Designing a nanobody against the protease Prp

How do you grip a surface where oily side chains lie among charges of both signs? That is the problem at this site on Prp, the ribosomal processing cysteine protease of Bacillota, where leucines and a phenylalanine share helices and strands with glutamate, lysine and arginine.

Here is the target: MIRITVTLDENERVRELSLKGHAGYAEYGRDIVCAAVSALVETAVLGLENVAKIRIFPVKKEGYFHLVLPENEQEEKLSKASVILETTVLGLKDIARTYPAYVKFETRRKGGV

And here is our starting nanobody: EVQLVESGGGVVQPGRSLRLSCAASGFLIFLFEMHWVRQAPGKGLEWIGNIDAVGNIEYNPSLKSLVTISRDDSTNTLYLQMNSLRAEDTAIYYCARKLDDFTPEFYWGKGTLVTVSS

This is the structural model for those sequences.
């Protein structure tokens, strides 16, 4: 199972994306669920860097991915990042709805001031 | 700021149908578990159903045949369709957002009154 956690900032905007585990839909190299999730996540990274022009430092390792937006970016860049991440989240949620035994989606709110 | 504004309530005859809306602002409705809850006069809260963060819908078993929950992500609006209304469906209907998937607290709307009367 892949556990996807989206973390929102105090303004209810997507700030972090975390993926843990493996889908287990099929063996490595044939797992279309893992492939679909990976394609969406890697596209989001490309969009943030090349379209929103935000330098990011995602943590990537076996069965783990973590992305955090930097805190002091220009609002214009953050607006583009929000569009990219919201689109990515829509795609990830659709996969989780279609393959509920293999993908779980959760939203976390960072509270307060 | 997080706001939930229910609308579509009013006086309706028994046997009719009614669609309630919950307009959400300050957040993206598709990121959150959303609920409909009602409170009849002098009674406690009755859970109607929810749509979770991935779009799965659950209903109160006693109301399942009478209600349909839907969500329009492009307009950031939650809907409750109610059919074959009876006097016992007279209540204030609330839209609620679970704070997040890890916190058992809710943001509540102001409610919309539905009165089923001849």
């Amino acid at each position: 199972m892949i556990r996807i956690t989206v973390t929102l900032d105090e303004n209810e905007r997507v700030r972090e994306l975390s993926l843990k585990g493996h889908a287990g839909y099929a063996e490595y190299g044939r797992d279309i669920v893992c492939a679909a999730v990976s394609a969406l996540v890697e596209t989001a990274v490309l969009g943030l860097e090349n379209v929103a022009k935000i330098r990011i430092f995602p943590v990537k390792k076996e069965g783990y991915f973590h992305l955090v937006l930097p805190e002091n970016e220009q609002e214009e860049k953050l607006s583009k990042a929000s569009v990219i991440l919201e689109t990515t989240v829509l795609g990830l949620k659709d996969i989780a709805r279609t393959y509920p035994a293999y993908v779980k989606f959760e939203t976390r709110r960072k509270g307060g001031v | 700021e997080v706001q939930l504004v229910e609308s579509g309530g009013g006086v309706v005859q028994p046997g009719r149908s009614l669609r309630l809306s919950c307009a959400a602002s300050g957040f993206l409705i598709f990121l959150f578990e959303m609920h409909w809850v009602r409170q009849a006069p002098g009674k406690g809260l009755e859970w109607i159903g929810n749509i979770d963060a991935v779009g799965n819908i659950e209903y109160n078993p006693s109301l399942k045949s009478l209600v349909t929950i839907s969500r329009d992500d492009s307009t950031n609006t939650l809907y409750l369709q109610m059919n074959s209304l009876r006097a016992e469906d007279t209540a204030i209907y609330y839209c609620a957002r679970k704070l997040d998937d890890f916190t058992p607290e809710f943001y509540w709307g102001k409610g919309t009154l539905v009165t089923v009367s001849s």

Every structure and outcome here is computed, so better and worse reflect predictions, with no affinity measured. Numbering is sequential along each chain, without an antibody scheme. Each step makes one or more swaps in the incumbent, the best binder so far.

1. We begin with F32L in CDR1, where Phe32 rests against the target's Leu8 and Thr107. If we apply this swap, predicted binding goes up, and the variant becomes the incumbent. Leu32 keeps both partners, while binder residues Leu31, Val54 and Gly55 gain contacts with target Val14, Lys93 and Arg97, respectively. A smaller hydrophobe may let the loops settle closer.

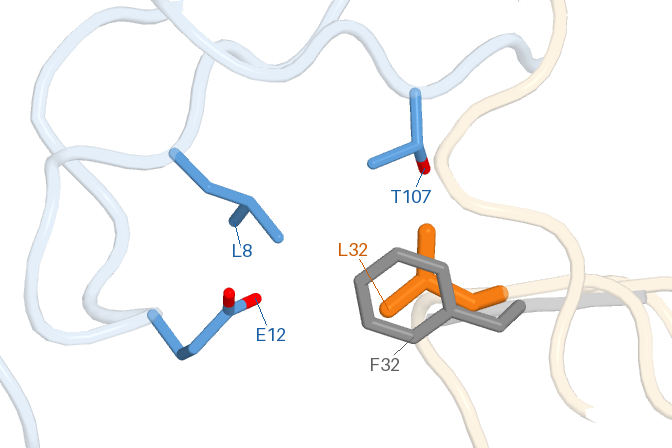
F32L near Leu8, Glu12 and Thr107, with the old side chain gray, the new one orange and target residues blue. In every panel, a dashed line is a polar contact in that particular model; the description keeps to bonds found in a majority of the models.

2. Next come R97K and D100S in CDR3. The binder's Arg97 forms a salt bridge with target Glu12; Asp100 lies against target Arg108 and Arg109, hydrogen bonding to the latter's backbone. Compared with the incumbent, this variant shows a large loss of predicted affinity. It cannot be placed reliably, perhaps because shorter side chains miss those polar partners.

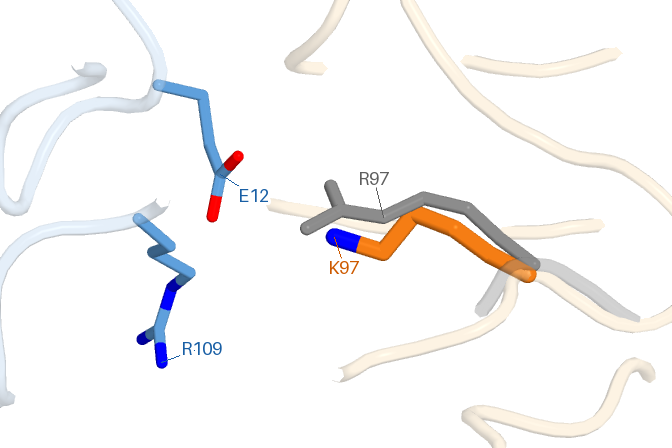
R97K, overlaid on the earlier pose, near target Glu12 and Arg109.

3. Now take V54D and F102T. Val54, in CDR2, touches target Lys93 and Phe105; Phe102, in CDR3, covers the target strand from Glu106 to Arg108. With these swaps, the modelled complex seems far more loosely bound. Its geometry is uncertain, but losing nonpolar surface at either position could be responsible.

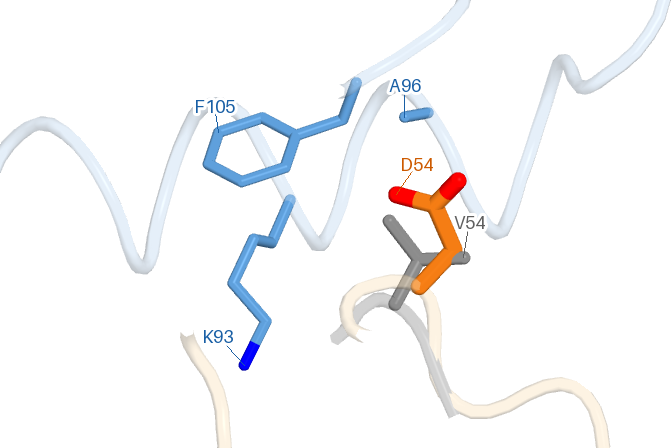
V54D, overlaid on the earlier pose, near target Lys93, Ala96 and Phe105.

4. This step combines V54Q, R97K and D100K, at positions touching target Phe105, Glu12 and Arg108, respectively. The variant gives a large predicted affinity loss. No dependable pose emerges; a lysine facing the target's arginines is one plausible cause among several.

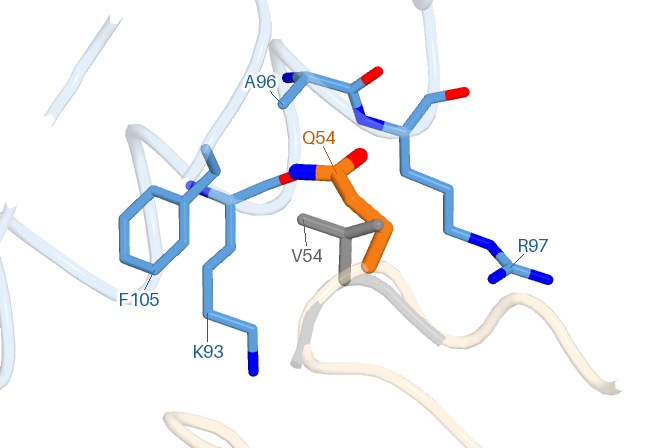
V54Q, overlaid on the earlier pose, near target Lys93, Arg97 and Phe105.

5. Consider G26T and A53W. Gly26 in CDR1 grazes target Asn11 and Glu12, while Ala53 in CDR2 meets target Phe105 and hydrogen bonds through its backbone to target Lys93. What the pair does, basically, is sharply reduce predicted binding. The placement is unreliable, though tryptophan may simply be too large here.

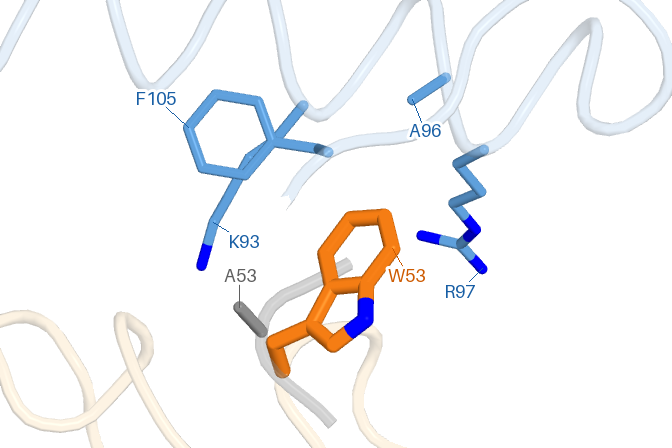
A53W near target Lys93, Ala96, Arg97 and Phe105.

6. L32T and A53D alter the leucine beside target Leu8 and Thr107 and the alanine beside target Phe105. By the model's reckoning, this is a much weaker binder than the incumbent. Without a trustworthy pose, we can only infer that polar groups suit this oily patch poorly.

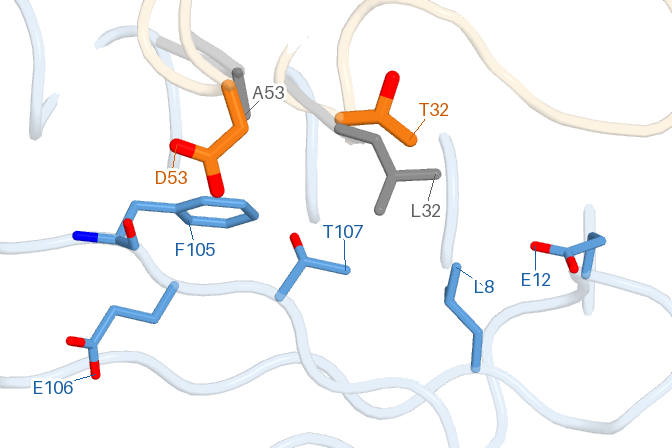
A53D and L32T, overlaid on the earlier pose, near target Leu8, Phe105 and Thr107.

7. Next are L28P, E58D and L99Y. Leu28 in CDR1 touches target Glu86, Glu58 in CDR2 has no steady partner, and Leu99 in CDR3 brushes target Arg109. If we make these swaps, predicted binding goes down. Those contacts persist, but the binder's Phe30, Leu32 and Ala53 lose their packing against target Lys93, Leu8 and Phe105, respectively. Proline may reshape CDR1, though its effect is not isolated.

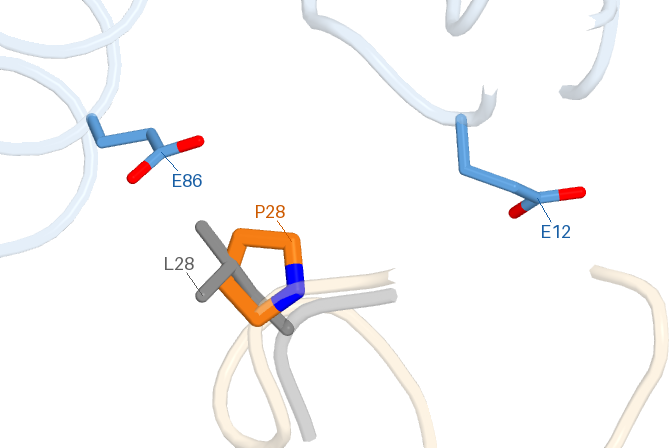
L28P near target Glu12 and Glu86.

8. Now come L28K, D101Q and Y107E. Leu28 meets target Glu86; in CDR3, Asp101 hydrogen bonds to the backbone of target Thr107, and the binder's Tyr107 to target Arg109. Against the incumbent, the variant shows a large loss of computed affinity. Lys28 gains a salt bridge, but Gln101 trades its bonds for one to target Glu106, and binder Glu107 loses contact. Disrupted strand pairing may contribute.

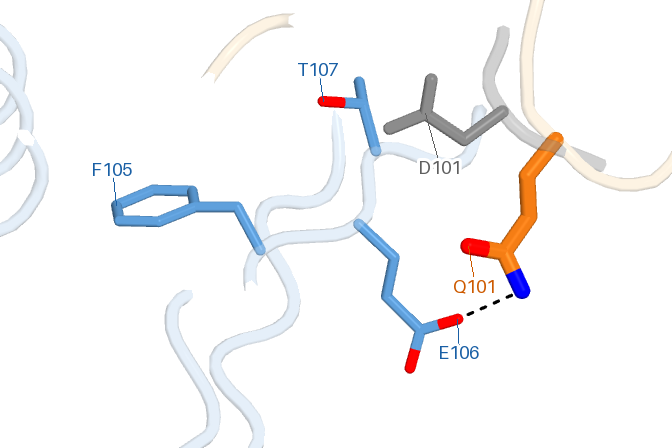
D101Q near target Phe105, Glu106 and Thr107.

9. L28K and F102R change the leucine at target Glu86 and the ring lying along the target strand. With both, the modelled complex seems more loosely bound. Arg102 leaves target Glu106 and Thr107, reaches target Val113 and sits by the like charge of target Arg108. Poorer coverage of the strand may be the cost.

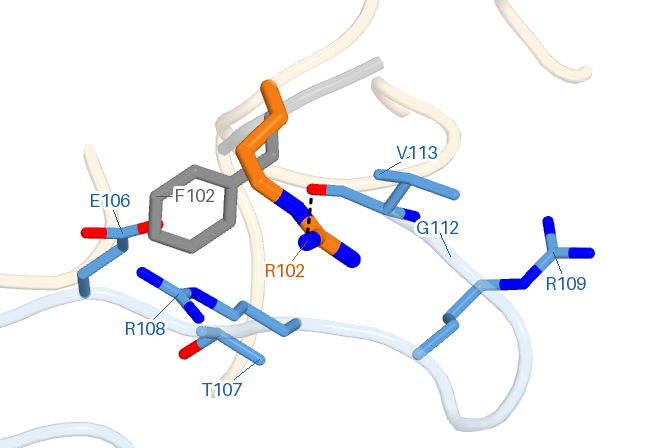
F102R near target Glu106, Thr107, Arg108 and Val113.

10. Here is L28K alone, again facing target Glu86. The variant gives approximate parity in predicted affinity, so the incumbent still carries only F32L. Lys28 forms a salt bridge with that glutamate, perhaps just repaying the cost of shedding water. This points toward F102R as the liability in step 9.

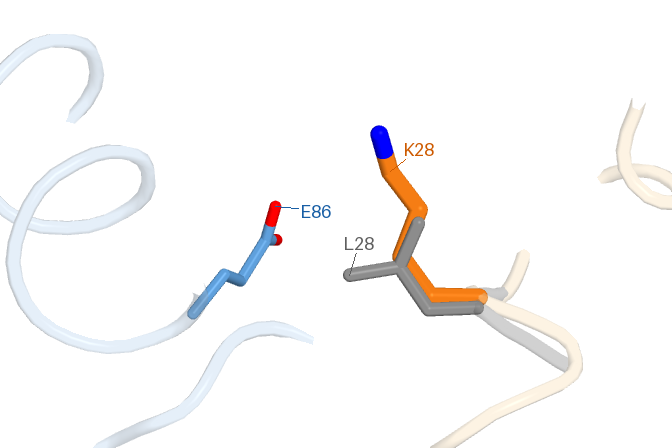
L28K beside target Glu86.

11. Take E33Q and L99Q. Glu33 in CDR1 has no steady target contact, and Leu99 only skims target Arg109. What these swaps do is boost predicted binding, and both enter the incumbent. Gln99 makes a backbone hydrogen bond to that arginine, while Gln33 remains without a partner. The bond may help, as may removing a charge; we cannot divide the credit.

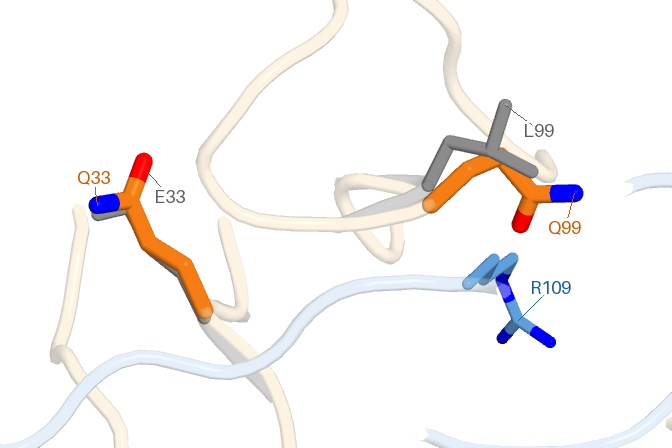
L99Q and E33Q with target Arg109.

12. Next are A53P, F102R and T103S. Ala53 bonds to target Lys93, Phe102 covers the strand, and Thr103 has no steady partner. By the model's reckoning, this binder is far weaker than the incumbent. Pro53 loses that bond, Arg102 is left near target Arg108 without packing, and binder Gln99 loses its bond too. Both loops appear disturbed.

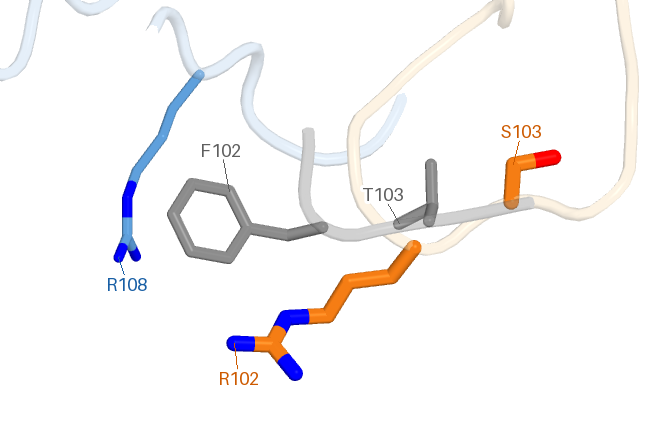
F102R and T103S near target Arg108, with the old binder overlaid on the new pose.

13. Now F102R alone replaces the ring against target Glu106, Thr107 and Arg108. If we apply it, predicted binding goes down. Arg102 makes a salt bridge to the glutamate but leaves the threonine and lies against the other arginine. In this background, attraction apparently fails to cover the repulsion and lost packing.

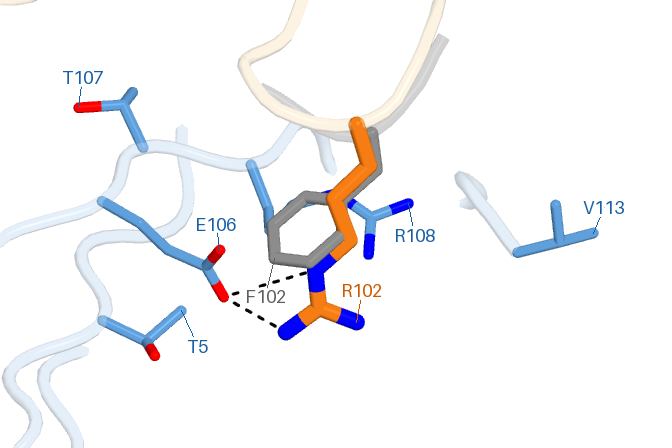
F102R near target Glu106, Thr107, Arg108 and Val113.

14. L31Q and D100Y follow. Leu31 nestles against target Leu8 and Val14, and Asp100 against target Arg108 and Arg109. Compared with the incumbent, the variant shows a large loss of predicted affinity. It has no reliable placement; losing either a hydrophobic anchor or an acid beside arginines could explain that.

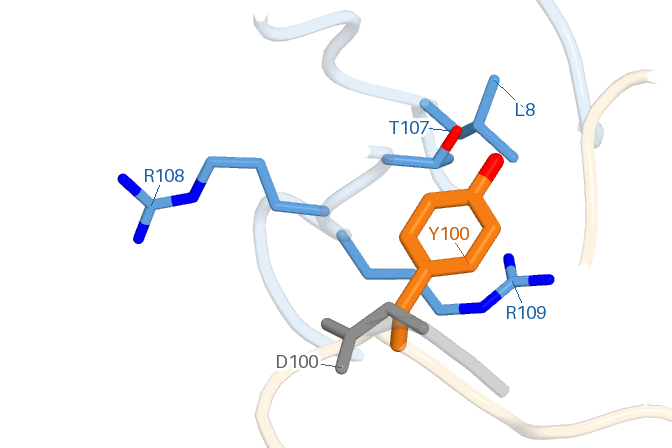
D100Y, overlaid on the earlier pose, near target Thr107, Arg108 and Arg109.

15. L31N and F102Y change that same leucine and the ring on the target strand. With them, the modelled complex seems much more loosely bound. Asn31 keeps a backbone bond to target Thr107 but loses target Leu8 and Val14; Tyr102 hydrogen bonds to target Glu106 but covers less strand. Lost nonpolar contact is the likely reason.

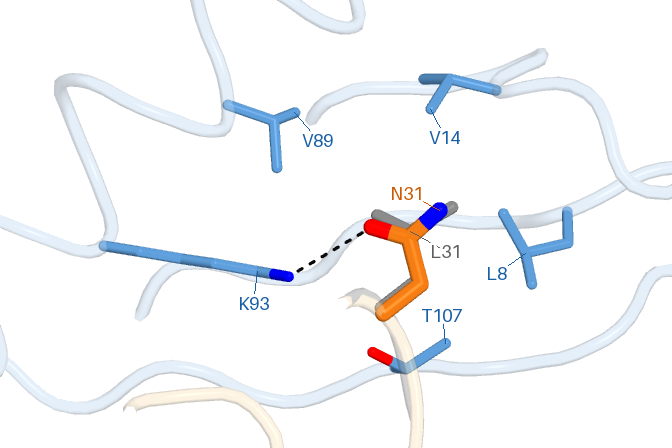
L31N near target Leu8, Val14 and Thr107.

16. A53P and F102R revisit the alanine bonded to target Lys93 and the ring along the strand. The variant gives a large predicted affinity loss. Arg102 bridges to target Glu106, while Pro53 keeps target Phe105 but loses the backbone bond. The drop exceeds that for F102R alone, suggesting that proline constrains CDR2 unfavorably.

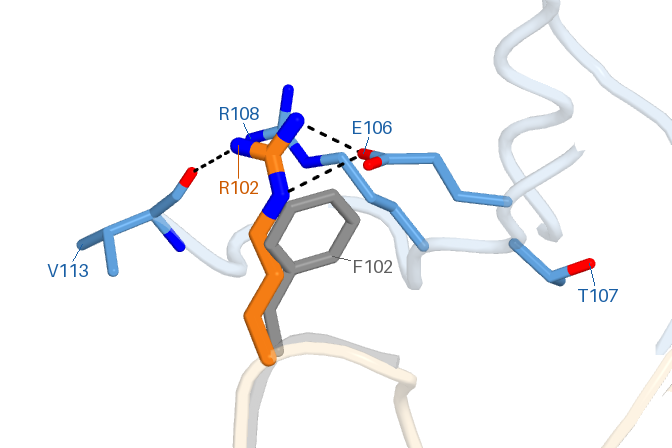
F102R with target Glu106, Thr107, Arg108 and Val113.

17. Now combine L28K, E58K and F102R. Leu28 touches target Glu86, Glu58 has no steady partner, and Phe102 covers the strand. What this trio does is boost predicted binding, and all three join the incumbent. Lys28 and Arg102 form salt bridges with target Glu86 and Glu106, yet neither swap helped alone. Lys58 makes no steady contact, so contacts do not explain the gain; overall charge might contribute.

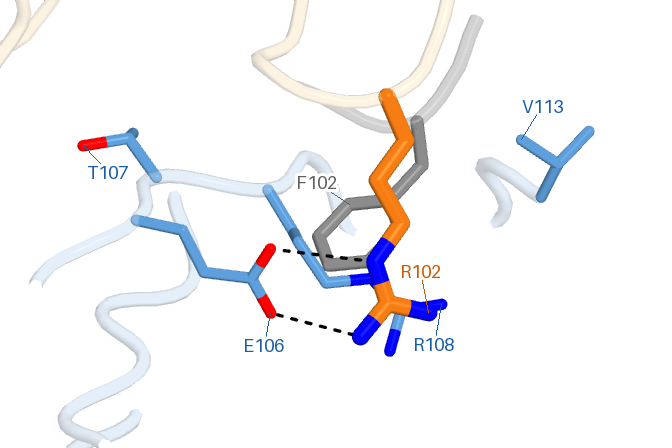
F102R beside target Glu106, Thr107, Arg108 and Val113.

18. R102F replaces the arginine lying against target Arg108 and bridging to target Glu106. By the model's reckoning, this is about as good a binder as the incumbent, which keeps Arg102. Phe102 covers the strand again, and binder Phe30 regains packing against target Lys93. In this background, packing and charge pairing seem to trade evenly.

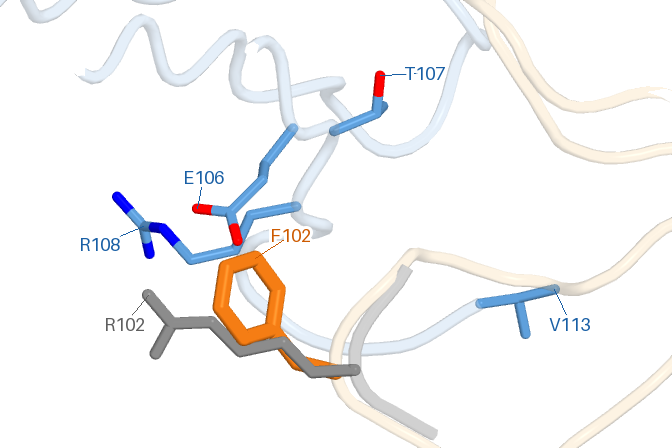
R102F near target Glu106, Thr107, Arg108 and Val113.

19. Consider L32Y, G55E and D101N. Leu32 touches target Leu8 and Thr107, Gly55 grazes target Arg97, and Asp101 bonds to the threonine's backbone. If we make these swaps, predicted binding goes down. Tyr32 adds hydrogen bonds to target Glu12 and Arg109, and Glu55 leans on target Arg97, but Asn101 loses the side-chain bond. The binder's Leu31, Gln99 and Arg102 also lose interactions, which may outweigh the additions.

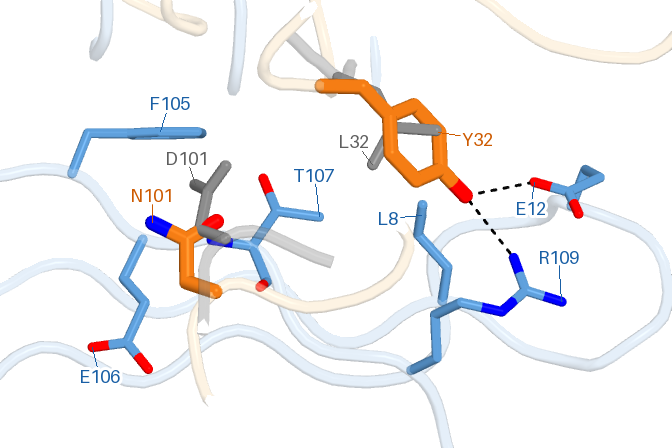
L32Y and D101N near target Leu8, Glu12, Thr107 and Arg109.

The best design is therefore that of step 17, carrying L28K, F32L, E33Q, E58K, L99Q and F102R. It is predicted to bind far better than the start, with a confidently modelled interface.

Here is its sequence: EVQLVESGGGVVQPGRSLRLSCAASGFKIFLLQMHWVRQAPGKGLEWIGNIDAVGNIKYNPSLKSLVTISRDDSTNTLYLQMNSLRAEDTAIYYCARKQDDRTPEFYWGKGTLVTVSS

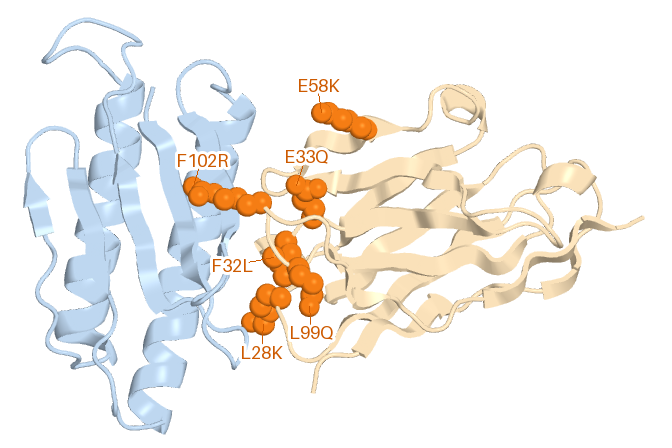
The final complex, with the target pale blue, the binder pale orange and side chains that differ from the start as orange spheres.

So what does this target want? The predictions favor leucines at binder positions 31 and 32, facing target Val14 and Leu8, and compact, nonpolar Ala53 and Val54 near target Lys93 and Phe105. Binder Phe30 rests on target Leu90, though it is never varied.

In CDR3, they favor keeping Asp100 and Asp101, which bond to the target strand's backbone, and Arg97, which pairs with target Glu12. Position 102 takes phenylalanine, or arginine in the company of Lys28 and Lys58. Glutamines at 33 and 99 are favored as a pair.

The predictions discourage polar replacements at 31, 32 and 54, proline, bulk or charge at 53, and giving up either aspartate. Most of those warnings come from combined swaps, so hold them loosely, and do not assume that a new salt bridge alone improves predicted binding.